The target is a type II toxin-antitoxin system HicB family antitoxin from the Patescibacteria group.

Target sequence: MNVFTYRTIIEKDGKHYHGYVPALAGCHTQGKTIEETQKNLQEAMKGWILARKELKWPVPEDGLIETLQTVTIPSGGSQTSVAYA

Starting binder, a nanobody, numbered sequentially along the chain: QVQLQESGGGLVQPGGSLRLSCAASGSTFEIPVMGWYRQPPGKQREWVATILINGIINYADSVKGRFAISRDNAKNTVYLQMNDLKPEDTAVYYCNAVVYDVESWGQGTQVTVSS

Predicted structure:
Amino acid sequence: MNVFTYRTIIEKDGKHYHGYVPALAGCHTQGKTIEETQKNLQEAMKGWILARKELKWPVPEDGLIETLQTVTIPSGGSQTSVAYA
Amino acid sequence: QVQLQESGGGLVQPGGSLRLSCAASGSTFEIPVMGWYRQPPGKQREWVATILINGIINYADSVKGRFAISRDNAKNTVYLQMNDLKPEDTAVYYCNAVVYDVESWGQGTQVTVSS
């Protein structure tokens, strides 16, 4: 049994969802829900990997690093100064 | 090195049909992944359809039911039958093939849908 693990991307595409696998070029699918798209992606990945193995070519690894970063953009605002003696 | 050449683009009225072809050369093996992408005017290239050597097909939502992808594995040629064309389908259509980890792209063929 061989285990293959890849990051997948799911994005909204009209009334449906588009899924793809960045490390597996050309591996795309769609679904009516995120959950359905995840299941369809597993089948698309299996097909992609088997097609590569039929040609006896190596199957790529997912070597990318993913991070999340947050930035804050200052809003315009007023400054009030009050002096008390 | 795989070289891709698209053909079949042109000007067509809304509701019309076109058939695109893309021949791959420079490979002695059947290519496992072939597909079509398009770049509408002023927009980024977007995925349209993919067909695998084992016959698995996937379409983008915007073309499902109207476009049909097929391939001739012996010739390493992929086709895109485009029916019920709409002005939104106007784009340069690119053929794509994946060999090892490298994507190969054709030069593109213009499809214009205008009355």

All structures and binding changes described here are computed predictions, not laboratory measurements.

## Variant 1: L52S, D101E

L52S with D101E is a predicted regression from the starting design, our first reference. Binder Leu52 in CDR2 rests against target Gly47, while binder Asp101 in CDR3 only grazes the target. Glycine leaves a helix face open to a large neighbour, which serine may be too small to cover. The variant cannot be placed reliably, so this remains an inference.

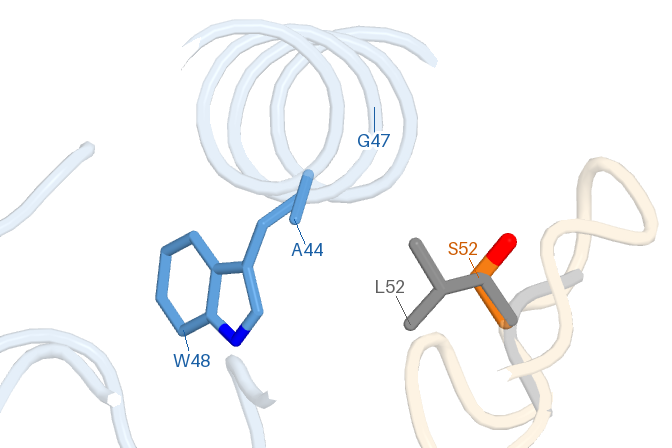
L52S overlaid on the reference pose, with the old side chain gray, the new one orange and target Ala44, Gly47 and Trp48 blue. Only one of the repeated predictions is pictured each time, with dashes for its possible hydrogen bonds; the text follows the consensus of the predictions, so the two can differ.

## Variant 2: V98W, E103Y

V98W with E103Y is expected to disfavor complex formation. Both original CDR3 residues lie against Ala25 in a target loop. Two aromatic rings may crowd this spot, although no dependable structure emerges to show it.

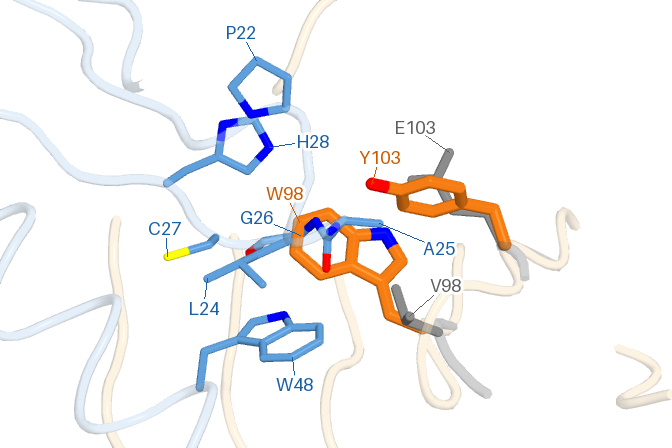
V98W and E103Y overlaid on the reference pose, near target Ala25, Gly26 and His28.

## Variant 3: N58G, Y100F

Predicted binding deteriorates after N58G and Y100F. Binder Asn58 in CDR2 sits loosely beside target His28 and Thr29. Binder Tyr100 in CDR3 touches target Trp57 and hydrogen-bonds through its backbone to target Arg52. Phenylalanine could in principle keep both interactions, which casts suspicion on the flexible glycine, but the new pose is uncertain and the mutations are not separated.

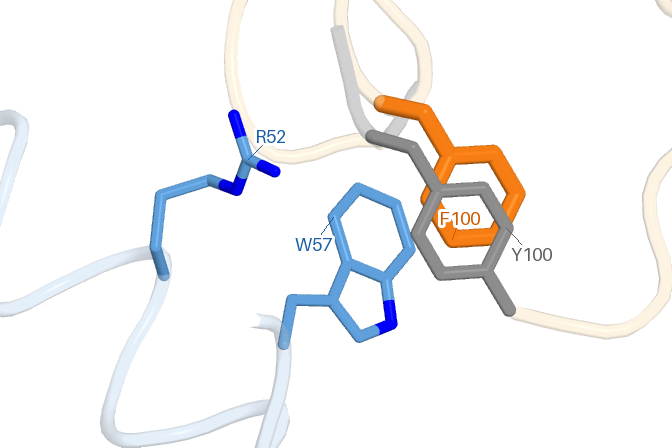
Y100F beside target Arg52 and Trp57.

## Variant 4: N54D

The sequence containing N54D is predicted to bind more loosely. Binder Asn54 in CDR2 only brushes target Gly47, and the variant has no reliable placement. Aspartate keeps the shape but adds a negative charge, which nearby target Glu54 may repel.

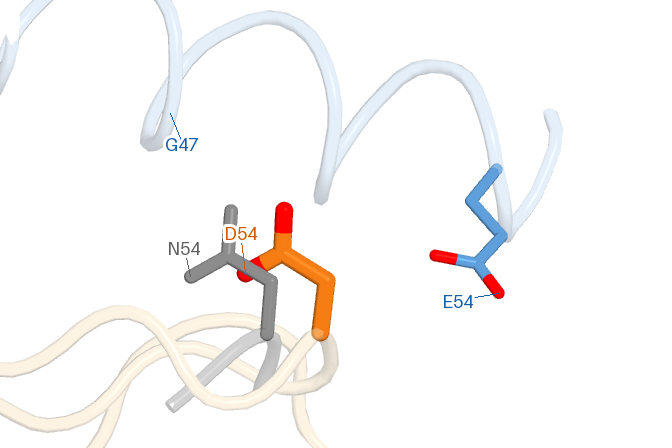
N54D with target Gly47 and Glu54.

## Variant 5: V33L, I56Y

Against the reference, V33L and I56Y are predicted to make a better binder. In CDR2, Ile56 hardly reaches target Gly47, whereas Tyr56 lies against Glu43 and Ala44 of the target helix. In CDR1, Leu33 keeps valine's contact with target Gly26 but loses target Trp48.

Binder Ile53 also leaves target Ala51, and binder Asp61 loses its hydrogen bond to target His16. The ring's broader coverage of the helix plausibly outweighs these losses. This variant becomes the reference.

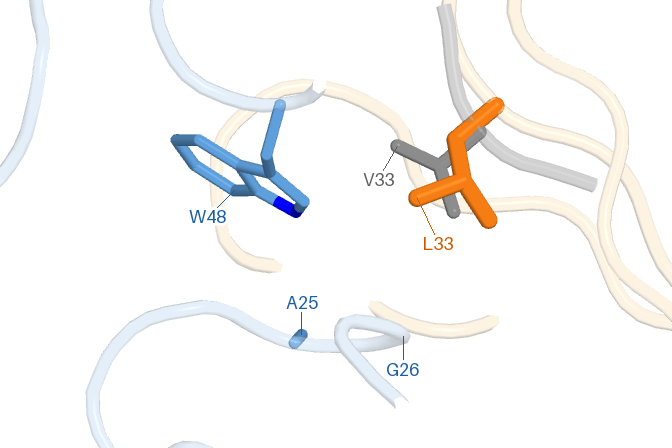
V33L with target Ala25, Gly26 and Trp48.

## Variant 6: F29H, N58L

Taken together, F29H and N58L appear to disfavor modelled binding. Binder position 29 in CDR1 touches target Trp57 with either ring. In the current reference, binder Asn58 hydrogen-bonds to target Thr29 and the backbone of target His28. Leucine cannot do so and contacts target Ala44 instead, probably a poor trade. A hydrogen bond from binder Asn54 to the target Gly47 backbone also disappears.

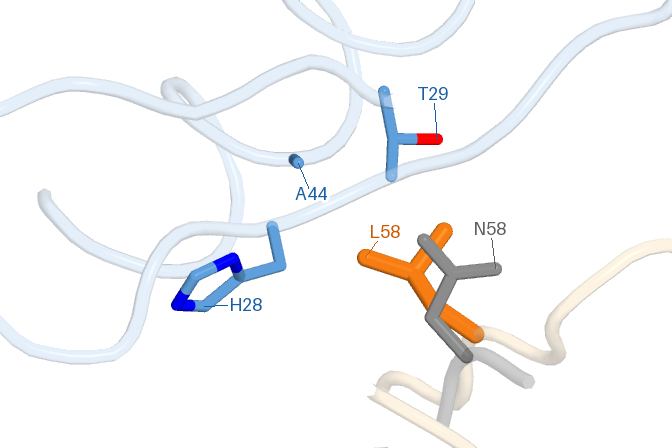
N58L with target His28, Thr29 and Ala44.

## Variant 7: L33N, D101G

L33N with D101G is a large predicted regression. Binder Leu33 covers target Gly26, while binder Asp101 makes only glancing contacts. With no trustworthy new pose, we can only suggest that asparagine is costly to bury or that glycine loosens CDR3.

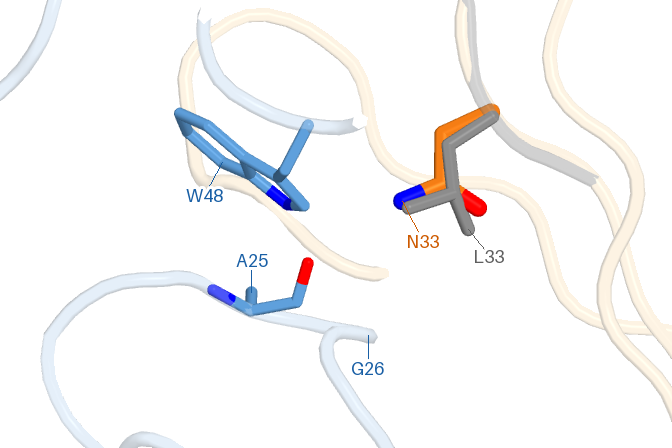
L33N overlaid on the reference pose, near target Ala25, Gly26 and Trp48.

## Variant 8: Y56I

Y56I is expected to disfavor complex formation. It removes the ring lying on target Glu43 and Ala44, and the binder no longer settles into a clear pose. Because binder Leu33 stays, this reversal isolates Tyr56 as useful in this background.

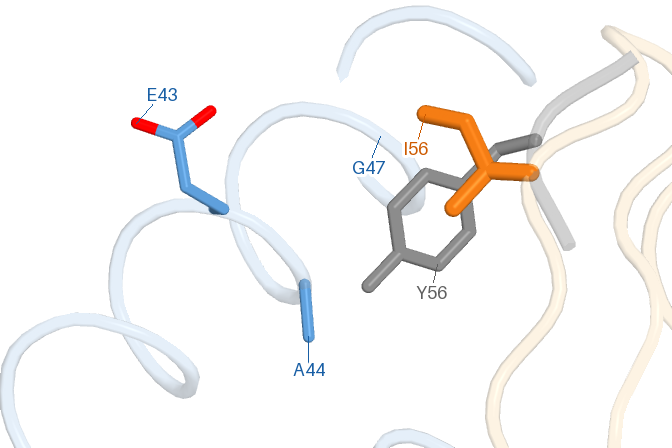
Y56I with target Glu43, Ala44 and Gly47.

## Variant 9: N58Y

Predicted binding deteriorates sharply after N58Y. The small amide of binder Asn58 hydrogen-bonds to the target strand at His28 and Thr29. The new contacts are uncertain, but tyrosine is probably too bulky to reproduce that geometry, despite its hydroxyl.

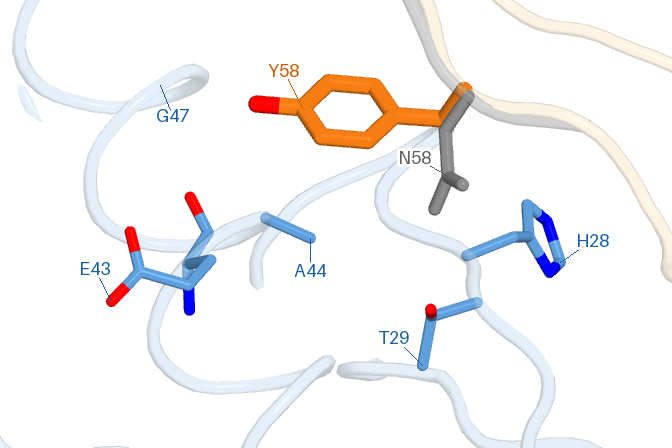
N58Y overlaid on the reference pose, near target His28, Thr29 and Ala44.

## Variant 10: P32I, E103P

The sequence containing P32I and E103P is predicted to bind more loosely. In CDR1, Ile32 keeps proline's contacts with target Leu55 and Trp57 and adds target Ala51 and Arg52. However, binder Pro103 gives up target Ala25, binder Tyr56 loses target Glu43, and binder Val99 loses target Trp57. Proline may distort CDR3 enough to mask any gain in CDR1.

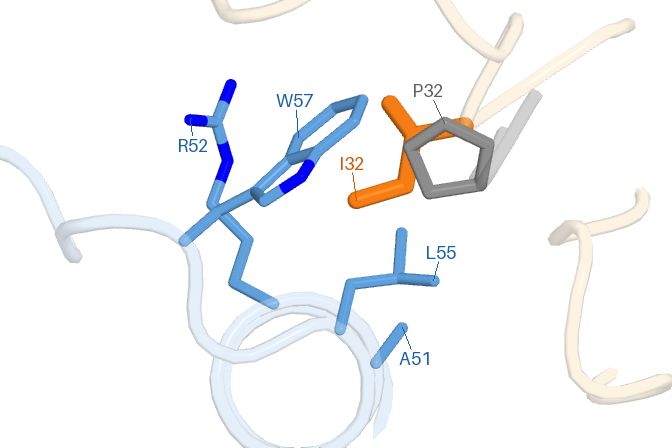
P32I with target Ala51, Arg52, Leu55 and Trp57.

## Variant 11: L52P, D101Y

L52P and D101Y are predicted to make a far poorer binder. Binder Leu52 covers target Gly47 and Ala51, while binder Asp101 skims target Ala25, Arg52 and Pro60. Proline could deform CDR2 and tyrosine could crowd CDR3, but there is no credible pose to distinguish these explanations.

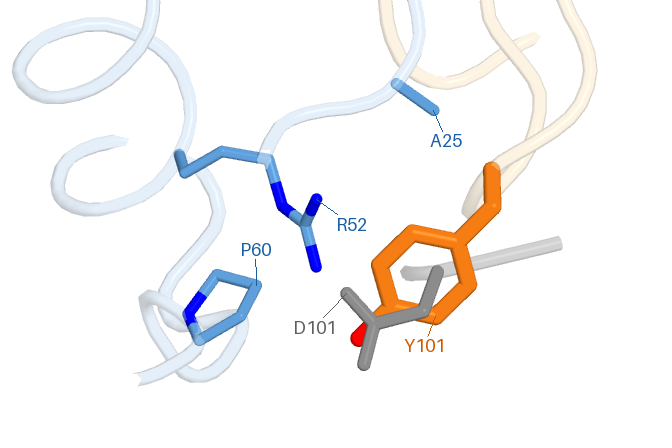
D101Y with target Ala25, Arg52 and Pro60.

## Variant 12: P32L

Taken on its own, P32L appears to favor modelled binding. Binder Pro32 touches target Leu55 and Trp57, whereas leucine spans target Trp48, Ala51 and Leu55. These form a hydrophobic stripe along successive helix turns, which likely suits an aliphatic side chain.

Neighbours adjust too: binder Glu30 gains target Leu55 and binder Leu52 gains target Trp48, while binder Asn54, Tyr56 and Val99 give up contacts. P32L joins the reference.

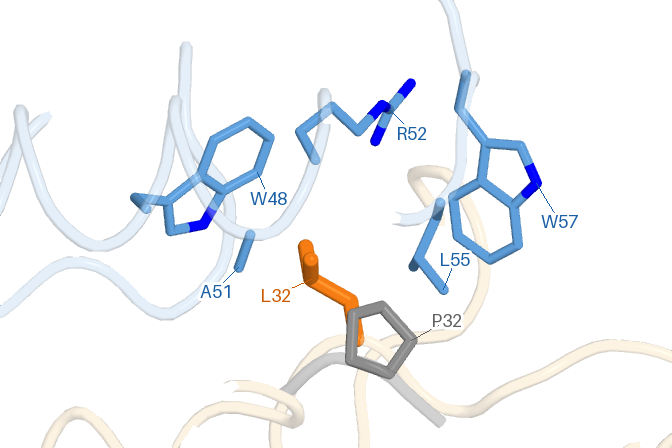
P32L with target Trp48, Ala51, Leu55 and Trp57.

## Variant 13: L52V, V98I

L52V with V98I is a predicted regression. Binder Ile98 still contacts target Ala25. Binder Leu52 lies against target Gly47, Trp48 and Ala51, but the shorter valine scarcely reaches the helix. Lost reach is the likelier cause, suggesting that hydrophobicity alone is insufficient here.

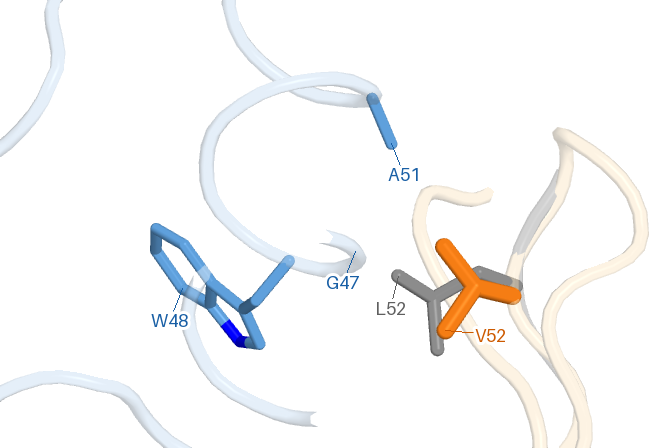
L52V with target Gly47, Trp48 and Ala51.

## Variant 14: F29S, Y59T

F29S with Y59T is expected to favor complex formation. Binder Ser29 largely gives up phenylalanine's contact with target Trp57, and position 59 in CDR2 has no lasting target contact before or after. The direct contacts therefore do not explain the gain. Binder framework residue Ser62 forms new backbone and side-chain hydrogen bonds to target Gln30, perhaps through a small shift in seating. Both mutations enter the reference.

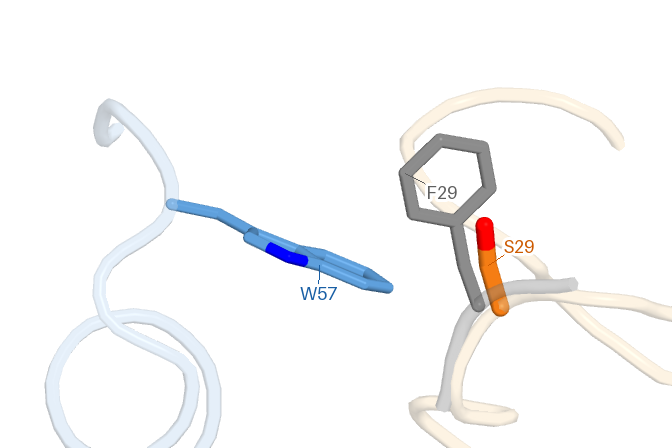
F29S beside target Trp57.

## Variant 15: E30G, L33V

Predicted binding deteriorates after E30G and L33V. Binder Glu30 in CDR1 leans on target Leu55 and Trp57, contacts that glycine mostly loses, while binder Val33 still touches target Gly26. Binder Ala60 and Ser62 also lose interactions with target Gln30. The missing glutamate side chain is a plausible cause, though it is not tested alone.

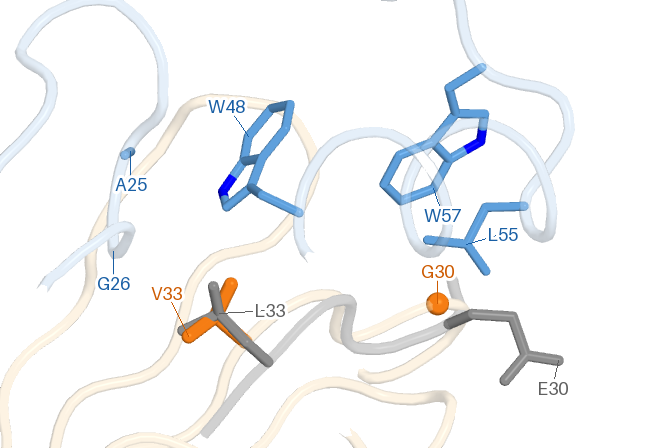
E30G and L33V with target Gly26, Trp48, Leu55 and Trp57.

## Variant 16: L32Y, D101E

The sequence containing L32Y and D101E is predicted to bind more loosely. Binder Tyr32 touches more of the target than leucine and hydrogen-bonds to the backbone of target Trp48 and Arg52. Binder Glu101 keeps the salt bridge that Asp101 now makes with target Arg52. Yet binder Leu52 loses target Gly47 and Ala51, and binder Glu30 loses target Leu55. The larger residues may win local contacts by displacing their neighbours.

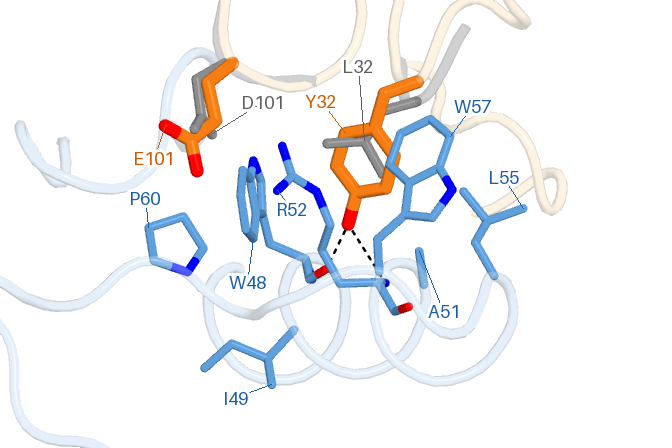
L32Y and D101E with target Trp48, Arg52, Trp57 and Pro60.

## Variant 17: Y56I

Against the current reference, Y56I is predicted to leave binding about unchanged. The side chain moves from target Ala44 to Gly47, binder Leu52 loses that glycine, and binder Asn58 loses its hydrogen bonds to the strand. The contacts do not explain why these losses are tolerated. Comparison with variant 8 shows that a mutation's effect depends on its background. The reference keeps Tyr56.

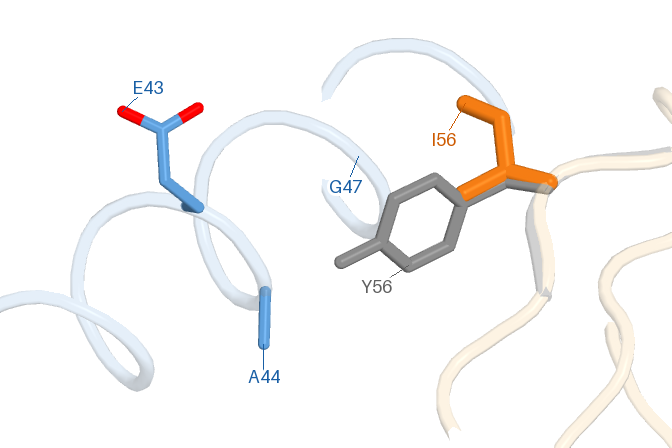
Y56I beside target Glu43, Ala44 and Gly47.

## Variant 18: N54S

Taken on its own, N54S appears neutral for modelled binding. Binder Asn54 now touches target Ala51 and hydrogen-bonds to target Glu54, while serine only grazes both. That bond may be worth little, since water can satisfy the same groups. The reference keeps Asn54.

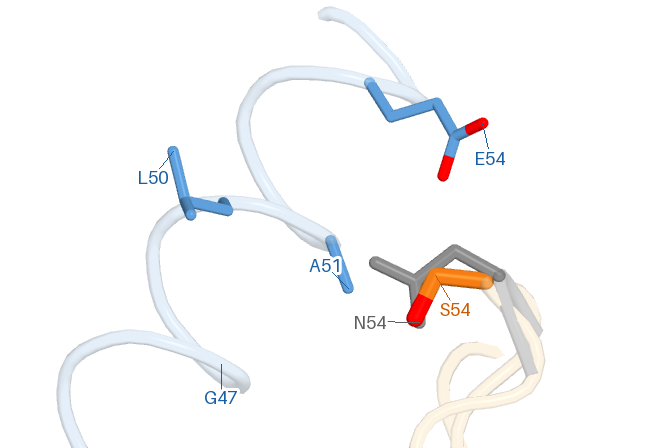
N54S with target Gly47, Leu50, Ala51 and Glu54.

## What the predictions favor

The best design is variant 14, carrying F29S, P32L, V33L, I56Y and Y59T. Its predicted binding is far better than that of the starting design, and its interface is modelled with moderate confidence.

Final sequence: QVQLQESGGGLVQPGGSLRLSCAASGSTSEILLMGWYRQPPGKQREWVATILINGYINTADSVKGRFAISRDNAKNTVYLQMNDLKPEDTAVYYCNAVVYDVESWGQGTQVTVSS

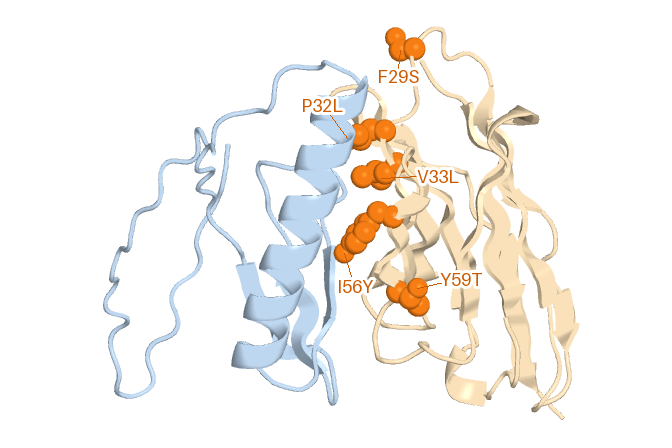
The final complex, with the target pale blue, the binder pale orange and the side chains that differ from the start as orange spheres.

The predictions favor a binder that covers the target helix from Ala44 to Leu55 with well-sized hydrophobic side chains: leucine at binder positions 32 and 52, and tyrosine at 56, whose advantage depends on background. Along the target strand from His28 to Gln30, they favor hydrogen-bonding partners, notably binder Asn58 and Ser62, supported by framework Tyr37 and the packing of Trp47. Binder Glu30 and Tyr100 cover target Trp57, binder Asp101 pairs with target Arg52, and binder Leu33, Val98 and Glu103 meet the target loop at Ala25 and Gly26.

Single mutations argue against aspartate at binder position 54 and tyrosine at 58. Paired mutations argue, less directly, against short side chains at 52, aromatic bulk at 32, 98 or 103, and new glycines or prolines in the binding loops.